The target is a bAvd-like domain-containing protein from the Parcubacteria group. Its site is a largely helical surface, with hydrophobic side chains flanked by charged ones.

Target sequence: MWHGYRNDFPKSSRYTLGDKIDSTFIHILECLFIASYQSKTEKLPMIRVAVRKTDVLKFFLRVAWELRALDNRKYALLSEKTDELGRMIGGWKKGLESKTPAR

Starting binder, an 80-residue minibinder: NEEEEEDEEEAEMYEKAIAALEVMKETLELLLAIVEEMEEESDDSEEEEVIKTRILFLIALTEIVIKPIPPKLAKIRKKQ

Structure prediction before any mutation:
């Protein structure tokens, strides 16, 4: 058990994190698709989900860095882009909220 | 006028959508470049191909979602 855990740690971590990162990207894309093409009343709930999923994506990238699956340079580059993604989605959310007050 | 305000709101939403989706595509392209760099550091090419294939698929999906938006925005902008 202990040796198997240690021997599988880097490879097991890559598969698990890779699956989570891919799944999170798919969920964000689904939300952005719905927000792009669906009715005004459906846009805001989906954009709110996309904001939360972007935060989850940033979390999984941080975990990858903490587990040494990403070095400092790779993590810094991805963090910059995911922060930009969060700002774009957040700006979209704010635009929708100024037209449709949240409850 | 109410129709003009709705067109402006719709155009703004399409602009926001394009911006977010383009950054998502850039993020996936960066991730692909990072994975390709990591492949050079590893001798497990089969694992890397699965990961790269998934990222390329997500890039293609993102492009599919983007593709119809610029024509829709342009149509709104041409209204006087």
């Amino acid at each position: 058990m202990w040796h198997g855990y240690r021997n599988d740690f880097p490879k097991s971590s890559r598969y698990t994190l890779g699956d989570k990162i891919d799944s999170t990207f798919i969920h964000i894309l689904e939300c952005l698709f719905i927000a792009s093409y669906q009715s005004k009343t459906e846009k805001l709930p989906m954009i709110r989900v996309a904001v939360r999923k972007t935060d989850v994506l940033k979390f999984f990238l941080r975990v990858a860095w903490e587990l040494r699956a990403l070095d400092n340079r790779k993590y810094a580059l991805l963090s910059e882009k995911t922060d930009e993604l969060g700002r774009m989605i957040g700006g979209w959310k704010k635009g929708l909220e100024s037209k449709t007050p949240a409850r | 006028n109410e129709e003009e305000e709705e067109d402006e709101e719709e155009a703004e939403m399409y602009e926001k959508a394009i911006a977010a989706l383009e950054v998502m595509k850039e993020t996936l392209e960066l991730l692909l470049a990072i994975v390709e760099e990591m492949e050079e550091e590893s001798d497990d090419s089969e694992e890397e191909e699965v990961i790269k294939t998934r990222i390329l698929f997500l890039i293609a999906l993102t492009e599919i979602v983007i593709k119809p938006i610029p024509p829709k925005l342009a149509k709104i902008r041409k209204k006087q």

All structures and binding effects here are computed estimates that experiments would have to confirm. Replacements are always in the binder, and each mutant is built from the baseline, the best design so far.

## Mutant 1

Problem. Valine goes in place of Ala17 (against target Trp92), phenylalanine in place of Val23 (against target Glu84, Leu85 and Met88), glutamate in place of Asp44 (paired with target Lys11) and glutamate in place of Leu58 (against target Ile26). What is your verdict?

Solution. Very unfavourable; predicted binding falls sharply. Phe23 adds contact with target Lys81, but Glu58 sits near target Asp22, where like charges may repel.

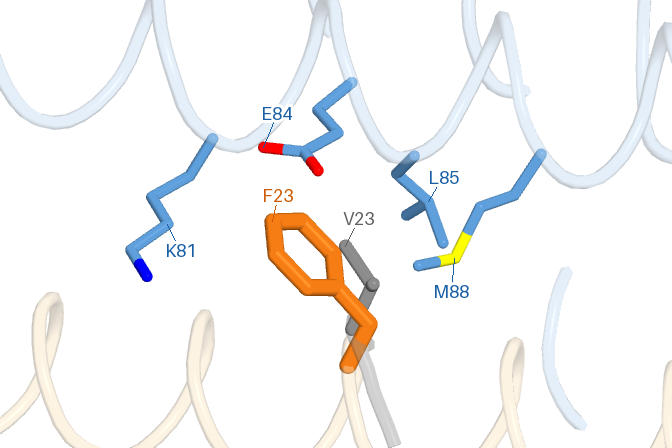
Phenylalanine in place of Val23 by target Lys81, Glu84, Leu85 and Met88, with the old side chain gray, the new orange and the target blue. Dashes in these pictures mark polar contacts in a single prediction; the text follows the consensus of the predictions, so the two can differ.

## Mutant 2

Problem. Threonine replaces Leu21 (against target Leu32), arginine Glu26 (paired with target Lys81), glutamine Thr27 (against target Phe25 and Lys81) and glutamine Glu37 (paired with target Arg73). Is this a weaker binder?

Solution. Yes, far weaker by prediction, with no reliable bound arrangement. Removing two salt-bridge partners and a hydrophobic side chain together may be too costly.

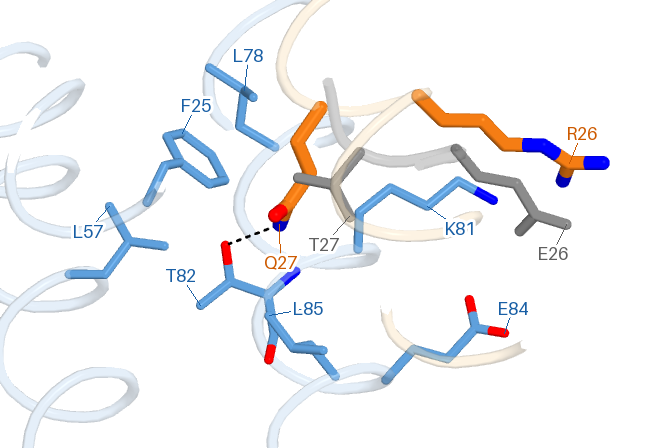
Glutamine in place of Thr27 and arginine in place of Glu26, near target Phe25, Lys81 and Glu84.

## Mutant 3

Problem. Leucine goes in place of Glu48 and valine in place of Ile55; neither original touches the target consistently. Does this reduce affinity?

Solution. No, it raises predicted affinity, and both replacements enter the baseline. Leu48 makes no lasting contact and Val55 only grazes target Asp22. Binder Glu12 gains a salt bridge to target Lys99, and binder Leu58 reaches target Phe25, so the benefit may be indirect.

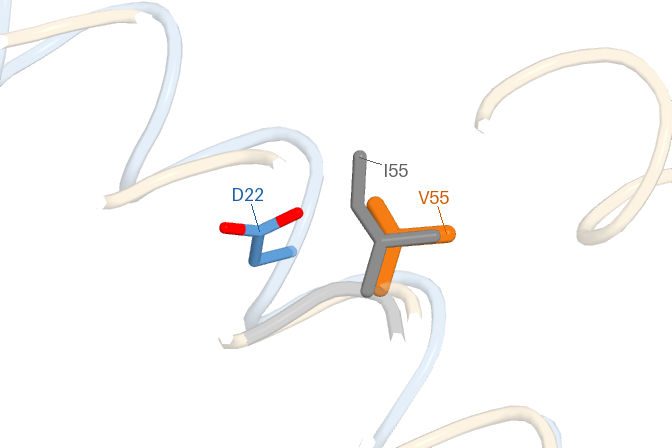
Valine in place of Ile55, beside target Asp22.

## Mutant 4

Problem. Alanine replaces Glu4 (no lasting contact), threonine Lys16 (against target Trp92), serine Val23 (against target Glu84, Leu85 and Met88) and lysine Arg54 (paired with target Asp19 and Asp22). How is the bound state affected?

Solution. Its computed stability is essentially unaltered, so the baseline stays. Thr16 still meets target Trp92, and Lys54 keeps the bridge to target Asp19. Ser23 hydrogen-bonds to the backbone of target Leu85, perhaps offsetting lost packing.

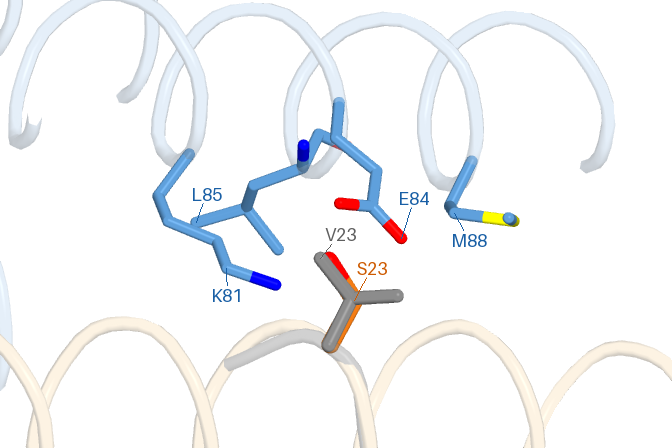
Serine in place of Val23, near target Glu84, Leu85 and Met88.

## Mutant 5

Problem. Threonine goes in place of Glu26 (paired with target Lys81, near target Glu84) and valine in place of Leu28 (against target Phe25). Is binding enhanced?

Solution. No, predicted binding is about the same, and neither is kept. Val28 retains its contact, while Thr26 hydrogen-bonds to target Lys81. Losing the salt bridge may be balanced by less repulsion from target Glu84.

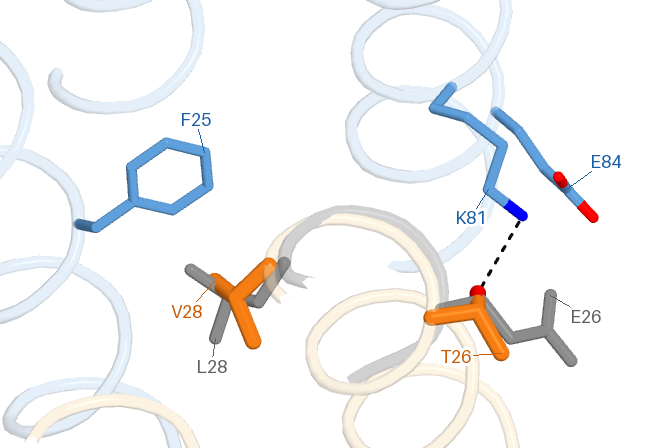
Threonine in place of Glu26 and valine in place of Leu28, with target Phe25, Lys81 and Glu84.

## Mutant 6

Problem. Valine replaces Ala20 (against target Trp92), leucine Met24 (against target Phe25 and Leu29), alanine Thr27 (against target Phe25 and Lys81) and arginine Leu31 (against target Phe25 and Leu78). Does affinity exceed the baseline's?

Solution. Yes, predicted affinity is enhanced, and all four join the baseline. Val20 adds target Leu32, Met88 and Ile89, while Leu24 adds target Ile28 and Leu85. Ala27 keeps target Phe25. Arg31 lies along target Ile21 and Phe25 and pairs with target Asp22. Fuller hydrophobic packing and the new salt bridge plausibly help, though their shares cannot be separated.

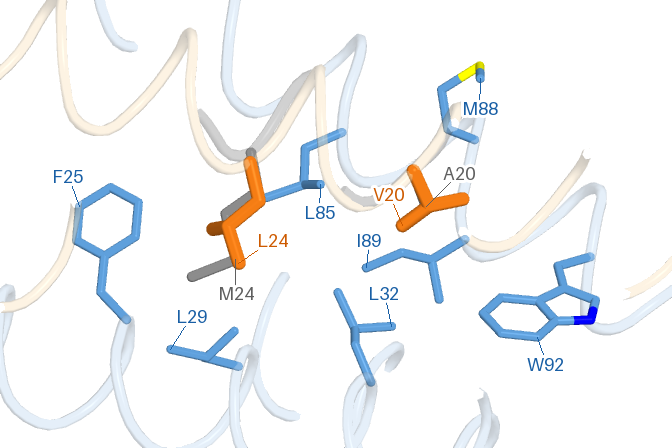
Leucine in place of Met24 and valine in place of Ala20, among target Phe25, Leu29, Leu32, Leu85, Met88, Ile89 and Trp92.

## Mutant 7

Problem. Isoleucine replaces Lys16 (against target Trp92), glutamate Met38 (against target Lys74), threonine Leu58 (against target Asp22 and Ile26) and isoleucine Pro68 (against target Tyr37). What verdict would you give?

Solution. Strongly unfavourable; predicted binding drops steeply. The binder docks differently: Ile16 takes the target residues that binder Val20 had touched, and Glu38 pairs with target Arg14. Thr58 and Ile68 make no lasting contact, suggesting a poorly seated second helix.

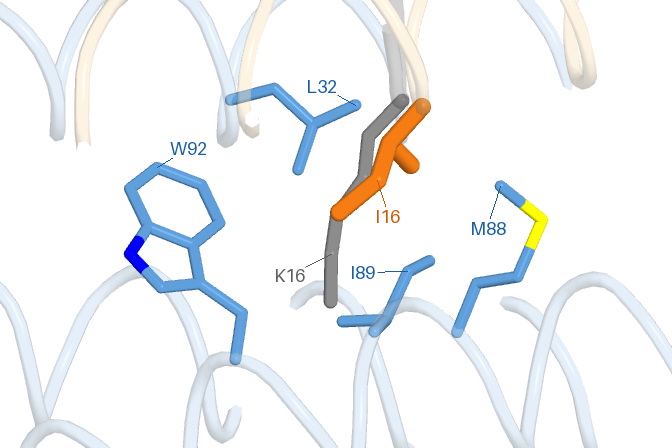
Isoleucine in place of Lys16 by target Leu32, Met88, Ile89 and Trp92, with the old binder overlaid on the new pose.

## Mutant 8

Problem. Threonine goes in place of Leu30 (against target Leu77, Leu78 and Lys81) and leucine in place of Ile51 (against target Tyr15). Does this weaken the binder?

Solution. Not weaker, just equivalent in the prediction; the baseline stands. Thr30 keeps all three neighbours, which may explain the tolerance, while Leu51 only brushes target Tyr15, Asp19 and Asp22.

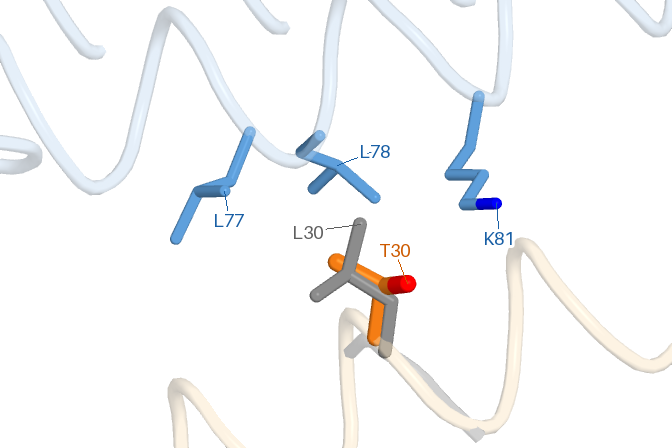
Threonine in place of Leu30, against target Leu77, Leu78 and Lys81.

## Mutant 9

Problem. Glutamate replaces Met13 (against target Trp92 and Leu96) and valine Pro68 (against target Tyr37). Is affinity reduced?

Solution. Yes, computed affinity falls. Glu13 hydrogen-bonds to target Trp92 and meets target Lys40 and Lys43, but leaves target Leu96. Val68 scarcely reaches target Tyr37, which also loses its hydrogen bond with binder Val65. Poorer cover of both aromatic rings is a likely cause.

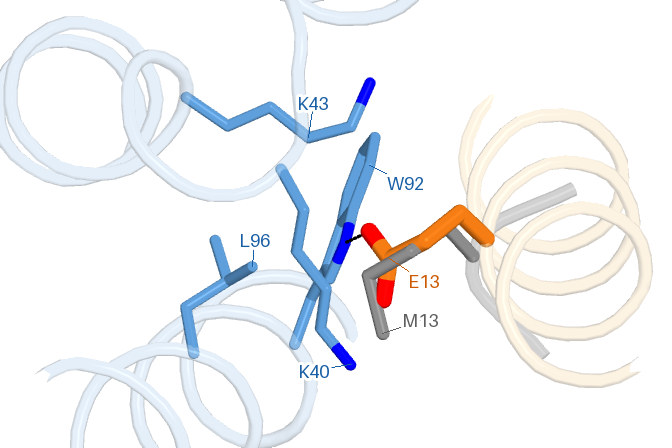
Glutamate in place of Met13, with target Lys40, Lys43, Trp92 and Leu96.

## Mutant 10

Problem. Phenylalanine goes in place of Met38 (against target Lys74) and leucine in place of Ile51 (against target Tyr15). How would you characterise the impact on the bound state?

Solution. The modelled state is about as stable, and neither is retained. Both keep their partners, and Phe38 adds target Arg14. This edge of the site apparently accommodates a ring without rewarding it.

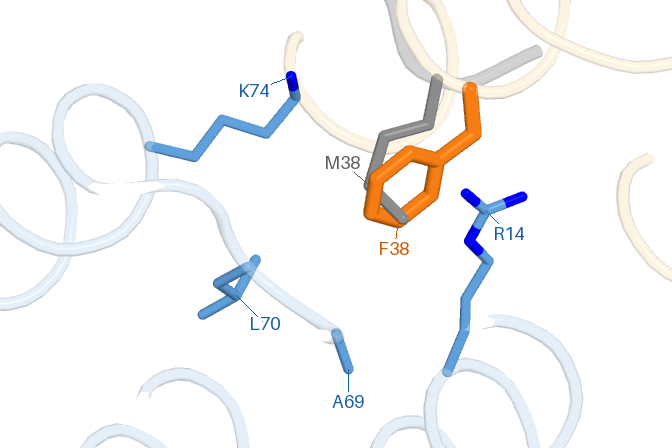
Phenylalanine in place of Met38, near target Arg14 and Lys74.

## Mutant 11

Problem. Phenylalanine replaces Ala17 (against target Trp92), Leu48 (no lasting contact) and Arg54 (paired with target Asp19 and Asp22), while valine replaces Lys72 (against target Tyr37). Is binding enhanced?

Solution. No, predicted binding is greatly diminished. Phe54 cannot form salt bridges, and neither Phe48 nor Val72 holds the target. Phe17 adds target Leu32 and Ser36 but may crowd binder Val20, which loses target Trp92.

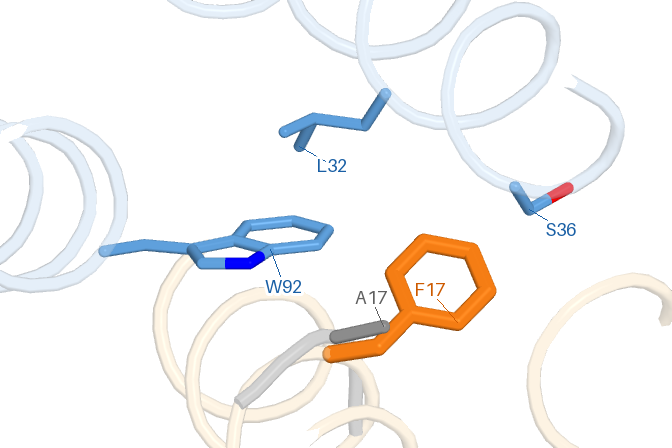
Phenylalanine in place of Ala17, by target Leu32, Ser36 and Trp92.

## Mutant 12

Problem. Tyrosine replaces Lys16 (against target Trp92) and Glu37 (paired with target Arg73 and Lys74), valine replaces Leu24 (against target Phe25, Ile28, Leu29 and Leu85) and phenylalanine Leu48 (no lasting contact). Is affinity higher than the baseline's?

Solution. No, it is predicted to be much lower. The binder shifts, Val24 loses target Ile28, and both Tyr37 and binder Glu41 lack the former salt bridges. These losses probably outweigh Tyr16's hydrogen bond to the backbone of target Met88.

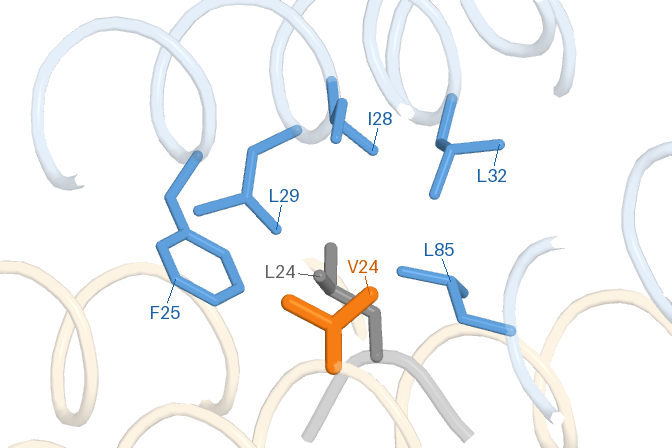
Valine in place of Leu24, among target Phe25, Ile28, Leu29 and Leu85.

## Mutant 13

Problem. Glycine goes in place of Ala17 (against target Trp92) and leucine in place of Ile51 (against target Tyr15). What is your verdict on binding?

Solution. Very unfavourable; computed binding plunges. Gly17 hardly reaches target Trp92, and binder Val65, Ile69 and Lys72 lose interactions with target Tyr37. Leu51 keeps its partner and was tolerated in mutants 8 and 10, so suspicion falls on glycine, which removes a methyl group and tends to loosen helices.

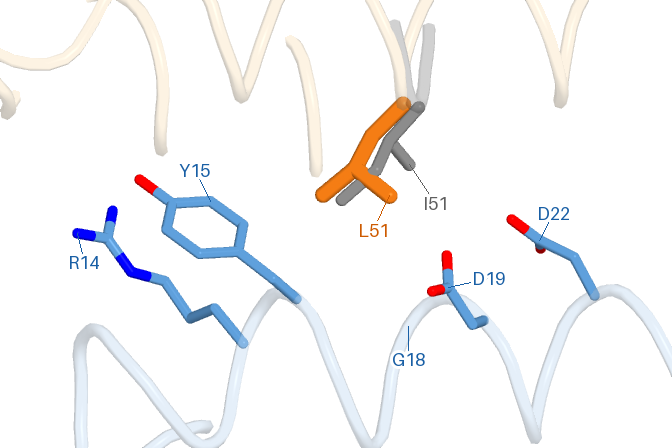
Leucine in place of Ile51, near target Tyr15 and Gly18.

## Mutant 14

Problem. Tyrosine replaces Val20 (against target Leu32, Met88, Ile89 and Trp92), threonine Leu48 (no lasting contact), asparagine Ile51 (against target Tyr15) and histidine Val55 (grazing target Asp22). Does this make a weaker binder?

Solution. Yes, it is predicted to be much weaker, and no dependable pose emerges. Tyrosine may overfill the space valine occupied, although the three polar replacements could also contribute.

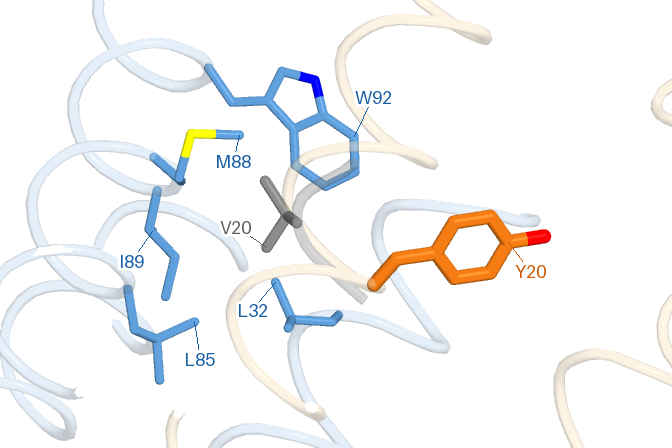
Tyrosine in place of Val20, overlaid on the baseline pose by target Leu32, Met88, Ile89 and Trp92.

## Mutant 15

Problem. Alanine replaces Tyr14 (grazing target Ser36), tyrosine Val20 (against target Leu32, Met88, Ile89 and Trp92), alanine Leu24 (against target Phe25, Ile28, Leu29 and Leu85) and asparagine Lys72 (against target Tyr37). Does this reduce affinity?

Solution. Yes, predicted affinity drops heavily, with the placement again uncertain. Tyr20 recurs as a suspect, and Ala24 probably leaves a hydrophobic gap.

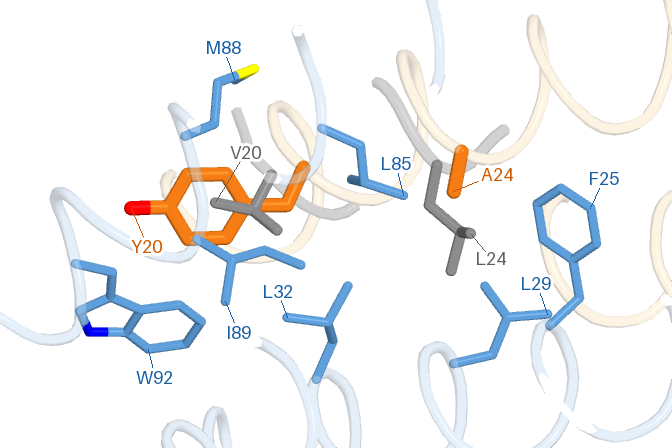
Tyrosine in place of Val20 and alanine in place of Leu24, near target Phe25, Leu29, Leu32, Met88 and Trp92.

## Mutant 16

Problem. Valine replaces Ala19 (grazing target Met88), histidine Leu24 (against target Phe25, Ile28, Leu29 and Leu85), glutamate Ser42 (grazing target Arg14) and aspartate Pro68 (against target Tyr37). What happens to the bound state?

Solution. The modelled complex is destabilised. Val19 rests on target Met88 and Glu42 pairs with target Arg14, but Asp68 largely leaves target Tyr37. His24 keeps leucine's neighbours and hydrogen-bonds to the backbone of target Phe25, yet burying its polar ring may be costly.

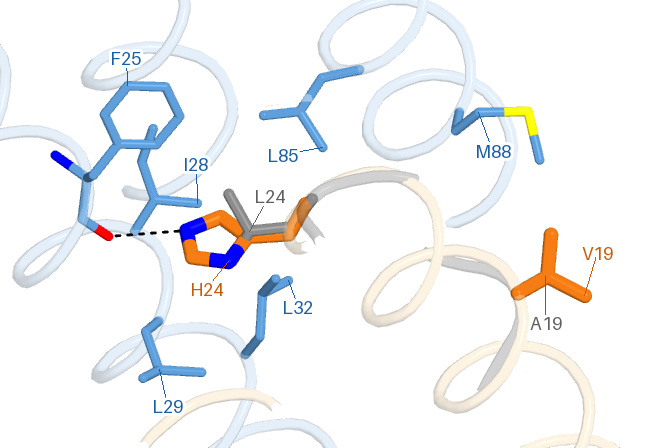
Histidine in place of Leu24 and valine in place of Ala19, with target Phe25, Ile28, Leu29, Leu85 and Met88.

## What the target wants

The best design is mutant 6, which also carries the replacements from mutant 3. It is predicted to bind better than the start, with a confidently modelled interface.

Final sequence: NEEEEEDEEEAEMYEKAIAVLEVLKEALELRLAIVEEMEEESDDSEELEVIKTRVLFLIALTEIVIKPIPPKLAKIRKKQ

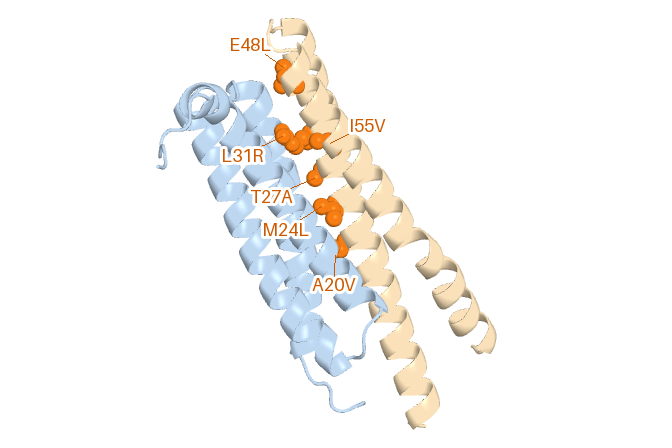
The final complex, with the target pale blue, the binder pale orange and side chains that differ from the start as orange spheres.

The predictions favour a closely fitted aliphatic core on the binder's first helix: Met13 and a small Ala17 against target Trp92, with Val20 and Leu24 filling the hydrophobic patch between that ring and target Phe25. At the edges they favour complementary charge: binder Arg31 and Arg54 facing target Asp22, and binder Glu37 and Glu41 facing target Lys74. On the second helix, they favour keeping hydrophobic Leu58 on target Ile26, and Val65, Pro68, Ile69 and Lys72 around target Tyr37.

Binder positions 23, 26, 28, 30 and 38 appear more forgiving. Changes to avoid include glycine or larger residues at 17, tyrosine at 20, smaller or polar residues at 24, an acid at 58 and loss of Pro68. Each was tried alongside other replacements, so these warnings remain inferences.